Q: The target is the IIA subunit of a mannose/fructose/sorbose family PTS system: MINLIVATHGKMSEETVNLTKMVLGESELLDFVTFVPGEGPEDLIEKYNNIISKYDSEGTLFLVDLFGGSPYNAACRVVAETENTDVITGVNVPMLLEVLDAREETNDVSELVQVAKNSGINGIKIFSELFSADAVDDDDDSDELDL

The starting minibinder is: GAKKLLRKYKKLLKKAEKAFKKLRKALPGDKDLDQAADQFKDQAESAANDVKEIVKAGPSPVNAGLVRFYRIVLKDLEKLLLRNVRRFERKARR

Predicted structure:
């Protein structure tokens, strides 16, 4: 099973992981890492390596907040030295929920990271687009035939 | 239309009730299961009640838009139910 590390500035990582517990219950091989004032990149790398060393996992996917931020840069340094690992930015709830499901079907991080990207984008909904009358849905359906 | 959608929501709630009842027998007293089941029920019942009010109000351009919106909500709730069932079935097999 692929290990998941959610790493963000502040406590966003913790709260995102806590949301998944509310919706899906506890998950194995899912950890969060915070980054607070007074910490540097080496503190993050130490936290990442401590988590990775705890598990006999098939690989690691880092889900981070900001491109070019310290959680991202530190994760990239770990990825550069470790097989079957990757980093994705812009972590959100649809992304994490889909990755938690999809990792049951693959041990390939290069496959899982694409699922993360696609679900993170596709999970974003704009009410007005869904509400719009221009969309054609349910236009030929059995409701008319059921009358 | 809105009446067909309401029937689909009622069917979803029935499926969820049966699924979570079965899981509770397999995982008696599991707090994670209870929390996930309560969260799903709250979300699904809230959406179903909104659709019920749309049915009562009758056709309008606003209500046609809301029917399209709540069809997407239904699909997401069906996916969430399936995720919950898969996860807690795995937990019960341990």
């Amino acid at each position: 099973m692929i290990n998941l590390i959610v790493a963000t500035h502040g406590k966003m990582s913790e709260e995102t992981v806590n949301l998944t517990k509310m919706v899906l219950g506890e998950s194995e091989l899912l950890d969060f890492v915070t980054f607070v004032p007074g910490e540097g990149p080496e503190d993050l790398i130490e936290k990442y390596n401590n988590i990775i060393s705890k598990y006999d996992s098939e690989g690691t996917l880092f889900l981070v907040d900001l491109f070019g931020g310290s959680p991202y840069n530190a994760a990239c340094r770990v990825v550069a030295e470790t097989e079957n690992t990757d980093v994705i930015t812009g972590v959100n709830v649809p992304m994490l929920l889909e990755v938690l499901d999809a990792r049951e079907e693959t041990n390939d991080v290069s496959e899982l990271v694409q699922v993360a990207k696609n679900s993170g984008i596709n999970g974003i909904k704009i009410f007005s687009e869904l509400f719009s009358a221009d969309a054609v849905d349910d236009d030929d359906d059995s409701d008319e035939l059921d009358l | 239309g809105a009446k067909k959608l309401l029937r689909k929501y009622k069917k979803l709630l029935k499926k969820a009730e049966k699924a979570f009842k079965k899981l509770r027998k397999a995982l008696p007293g599991d707090k994670d299961l209870d929390q996930a089941a309560d969260q799903f029920k709250d979300q699904a019942e809230s959406a179903a009640n909104d659709v019920k009010e749309i049915v009562k109000a009758g056709p309008s351009p606003v209500n046609a838009g809301l029917v399209r919106f709540y069809r997407i909500v239904l699909k997401d709730l069906e996916k969430l139910l399936l995720r919950n069932v898969r996860r807690f079935e795995r937990k019960a097999r341990r």

What is the site like?

A: The target offers hydrophobic patches at Met22 to Leu24 and around Phe127, Leu130 and Phe131, an acidic helix bearing Glu98 and Asp101, and an acidic tail containing Leu145 and Leu147. Every structure and effect described here is computed rather than measured.

Q: Does p.Ala36Lys make the binder stickier?

A: No, it is predicted to be less sticky. Neither version settles reliably on the target, so contacts cannot explain this helix 2 result. The starting design remains the parent, the best so far, on which the next round builds.

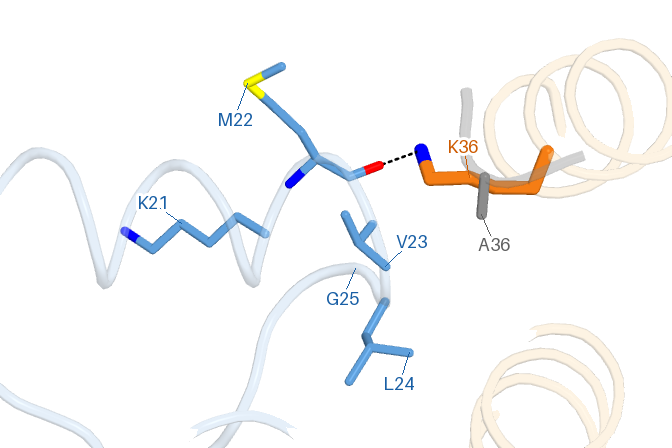
Replacement p.Ala36Lys, with the old side chain gray, the new one orange and target Lys21 to Gly25 blue. In every panel, a dashed line is a polar contact in that particular model; the description keeps to bonds found in a majority of the models.

Q: With p.Gln39Phe, is the complex more or less stable?

A: Far more stable, by prediction. The binder now has a well-defined placement, with its helix 2 Phe39 against target Met22 and Val23. An aromatic ring probably anchors on this hydrophobic patch better than a polar amide. This becomes the parent.

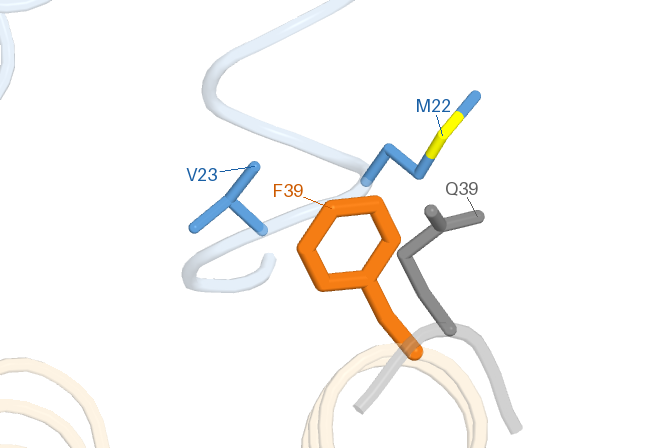
Replacement p.Gln39Phe with target Met22 and Val23.

Q: How does p.Gly65Asn fare against that parent?

A: It fares worse in the model and is dropped. In binder helix 3, glycine only grazes target Phe131, while asparagine rests against it. Binder Arg71 gains contact with target Asp138, but binder Leu66 and Arg68 lose their hold on Phe131, suggesting that the added side chain displaces its neighbours.

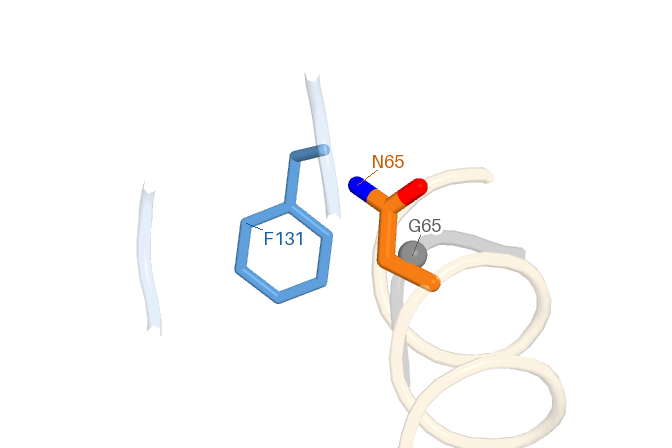
Replacement p.Gly65Asn with target Phe131.

Q: How would you characterise the impact of p.Val85Pro on the bound state?

A: The predicted bound state is greatly destabilised, so the parent stays. Binder Val85 lies against target Leu147; with proline, the binder's placement becomes uncertain. Proline lacks a backbone amide hydrogen and probably disrupts helix 3.

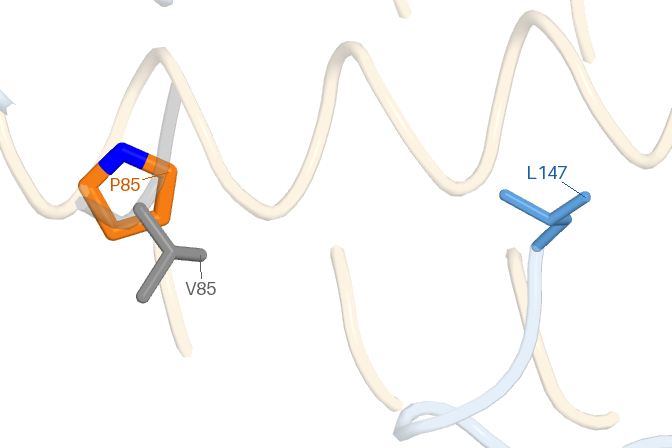
Replacement p.Val85Pro with target Leu147.

Q: Explain how p.Ile72His changes binding.

A: It boosts predicted binding and is carried forward. Both side chains reach from helix 3 to target Leu130, while binder Arg68 gains a hydrogen bond to the backbone of target Ser132. The benefit may come from how this stretch of helix seats.

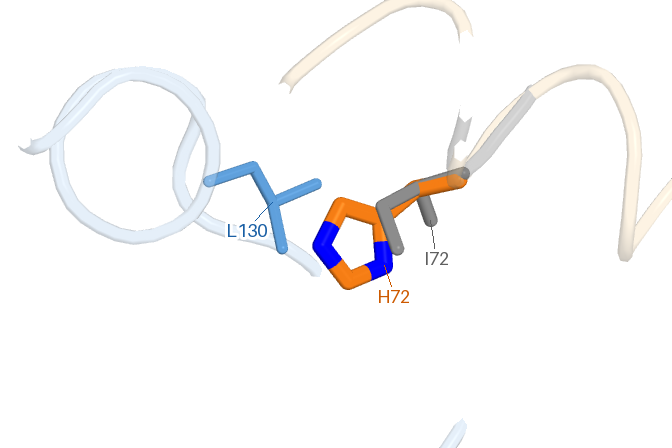
Replacement p.Ile72His with target Leu130.

Q: True or false: p.Asp32Arg strengthens binding.

A: False; predicted binding gets far weaker, and the parent stands. Binder Asp32, in helix 2, nestles against target Gly25 and Glu26 and hydrogen-bonds to the latter's backbone. Arginine leaves no dependable arrangement of the complex. This loop seems to suit a short hydrogen-bond acceptor.

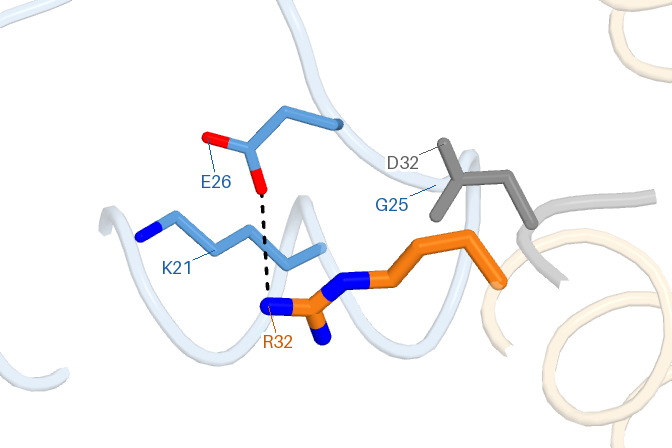
Replacement p.Asp32Arg with target Lys21, Gly25 and Glu26.

Q: Does p.Arg71Tyr make the binder stickier?

A: No, it is modelled as about equally sticky and is not kept. This helix 3 position trades a salt bridge with target Asp137 for packing against target Val136 and Asp138, apparently an even exchange.

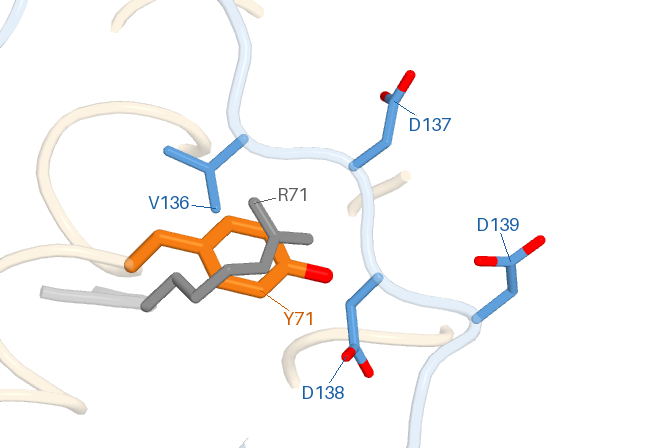
Replacement p.Arg71Tyr with target Val136 to Asp139.

Q: If p.Asn84Ile goes in, is the complex more or less stable?

A: More stable, as computed, making this the parent. Either helix 3 residue only brushes target Val23 and Leu24. Binder Phe88 gains contact with Leu24, while binder Ala36 loses it and binder Asp32 stops packing against target Glu26. Isoleucine may suit the hydrophobic surroundings and the helix better, though its own contacts do not explain the gain.

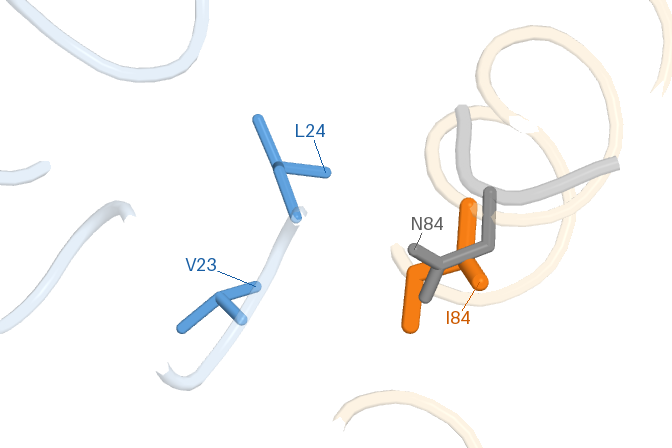
Replacement p.Asn84Ile with target Val23 and Leu24.

Q: How does p.Glu78Tyr fare against the parent?

A: About equally in the prediction, so the parent stays. Binder Glu78, in helix 3, skims target Asp143 and Leu145. Tyrosine lies against target Glu144 and Leu145, and binder Lys4 reaches target Asp139, without evident benefit.

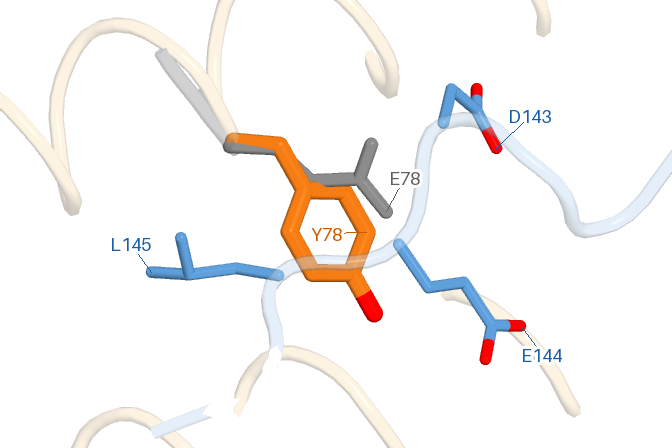
Replacement p.Glu78Tyr with target Asp143, Glu144 and Leu145.

Q: What does p.Arg68Glu/p.Phe69Tyr/p.Arg83Glu do to the bound state?

A: The modelled bound state is greatly destabilised, and these helix 3 replacements are discarded. Binder position 68 loses its hydrogen bonds to the backbone of target Phe131 and Ser132, while Tyr69 keeps phenylalanine's contacts with target Phe127 and Leu130. Binder Arg83 touches target Leu24 and Leu97 and pairs with Glu98; glutamate instead puts negative charge beside target Glu98 and Asp101. Repulsion and lost bonds plausibly contribute, but this round isolates no single replacement.

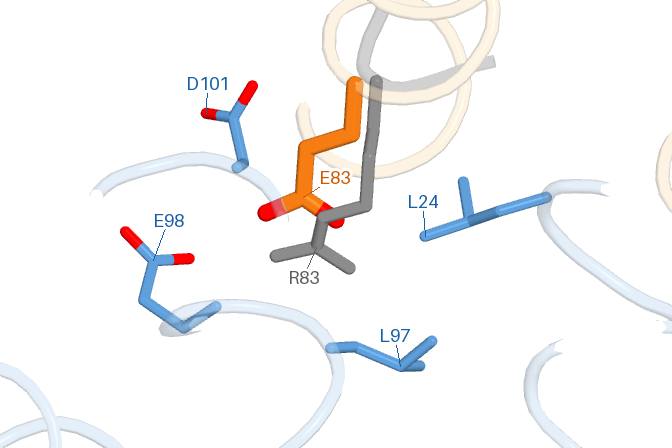
Replacement p.Arg83Glu with target Leu24, Leu97, Glu98 and Asp101.

Q: Explain briefly how p.Glu78Phe changes binding.

A: It leaves predicted binding about as is and is not adopted. Phenylalanine turns a glancing contact with target Leu145 into packing, joined by binder Leu74, while binder Arg71 loses target Asp139. As with tyrosine, extra contact here seems to add little.

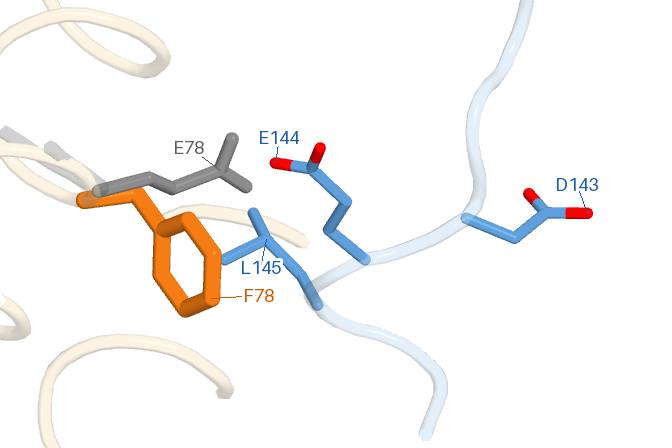
Replacement p.Glu78Phe with target Asp143, Glu144 and Leu145.

Q: True or false: p.Asp32Leu/p.Lys75Ala/p.Arg94Lys strengthens binding.

A: False; binding is expected to be far weaker, so the parent remains. Binder Leu32 touches target Gly25 and Glu26 but lacks aspartate's hydrogen bond. In helix 3, alanine forfeits Lys75's bond to the backbone of target Asp138 and its salt bridge with target Asp143. At the binder's end, Lys94 loses arginine's salt bridges with target Glu28 and Glu104. Any of these polar losses could matter.

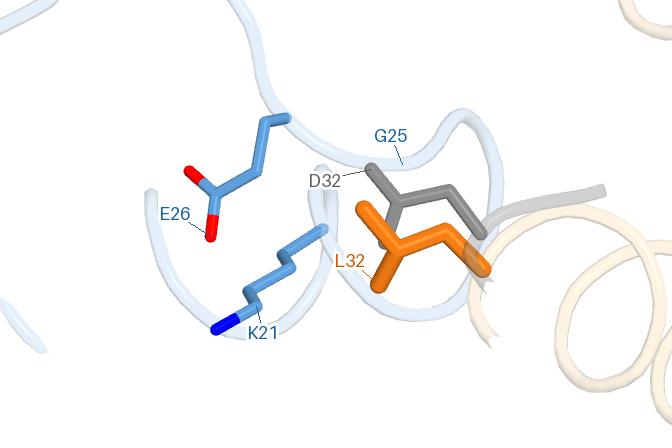
Replacement p.Asp32Leu with target Lys21, Gly25 and Glu26.

Q: Does p.Ala36Ser/p.Leu82Lys/p.Arg83Leu make the binder stickier?

A: Yes, stickier by prediction, and all three enter the parent. Binder Ser36 hydrogen-bonds to the backbone of target Val23, which alanine hardly reaches. Binder Lys82 replaces leucine's faint tail contacts with a bond to the backbone of target Glu144 and packing against Leu145. Binder Leu83 gives up the salt bridge with target Glu98 and rests on Asp101. The credit cannot be divided among them.

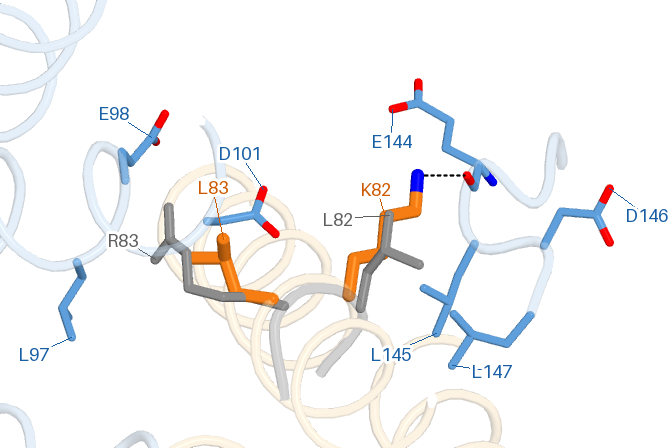
Replacements p.Leu82Lys/p.Arg83Leu with target Leu97, Glu98, Asp101 and Glu144 to Leu147.

Q: With p.Ser36Gln, is the complex more or less stable?

A: Far less stable in the model, so serine stays. Glutamine bonds to the backbone of target Lys21 and Met22 instead of Val23, and presses against Val23 and Leu24. Binder Asp32 and Gln35 lose their bonds to the target backbone, suggesting that the longer side chain crowds them out.

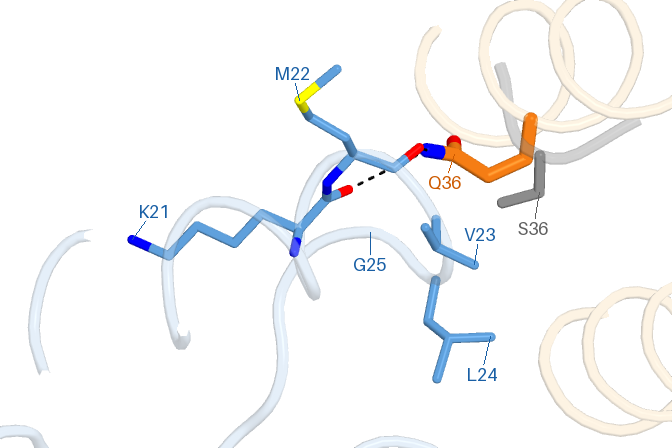
Replacement p.Ser36Gln with target Lys21 to Gly25.

Q: How does p.Ser36Gly fare against the parent?

A: It is predicted to fare about equally and is not kept. Glycine only grazes target Met22 and Val23, losing serine's hydrogen bond, and some contacts elsewhere lapse. Given the lysine and glutamine results, small size probably matters more here than that bond.

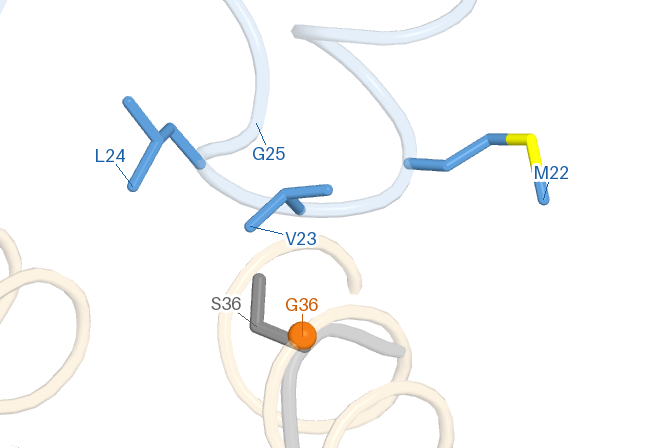
Replacement p.Ser36Gly with target Met22 to Gly25.

Q: Which design ranks best overall?

A: The one carrying p.Ala36Ser/p.Gln39Phe/p.Ile72His/p.Leu82Lys/p.Arg83Leu/p.Asn84Ile ranks far above the start and has a confidently predicted interface: GAKKLLRKYKKLLKKAEKAFKKLRKALPGDKDLDQSADFFKDQAESAANDVKEIVKAGPSPVNAGLVRFYRHVLKDLEKLLKLIVRRFERKARR

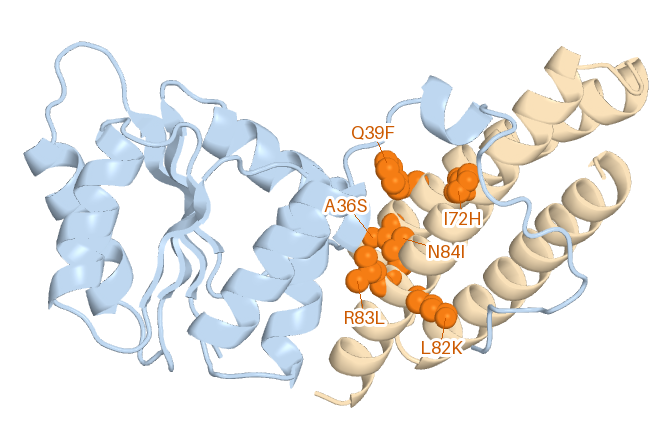
The final complex, with the target pale blue, the binder pale orange and side chains differing from the start as orange spheres.

Q: What does this target want from a binder?

A: The predictions favor hydrophobic anchors, most clearly binder Phe39 on target Met22 and Val23, with binder Ile84 and Phe88 covering target Val23 and Leu24. Binder Leu66, Phe69 and His72 meet the patch around target Leu130, and binder Leu81 and Val85 hold the tail's leucines.

Around these, they favor positive side chains facing the target's acids, such as binder Lys75, Lys79, Arg86, Arg90 and Arg94, and hydrogen bonds to the target backbone from binder Asp32, Arg68 and Lys82. Binder position 36 does best small, while 71 and 78 tolerate aromatic rings without gain.

In the binder, they disfavor long side chains at 36, asparagine in place of Gly65, arginine or leucine at 32, and proline at 85. Glutamates at 68 and 83 also look unfavorable, though they appear only in a combined replacement.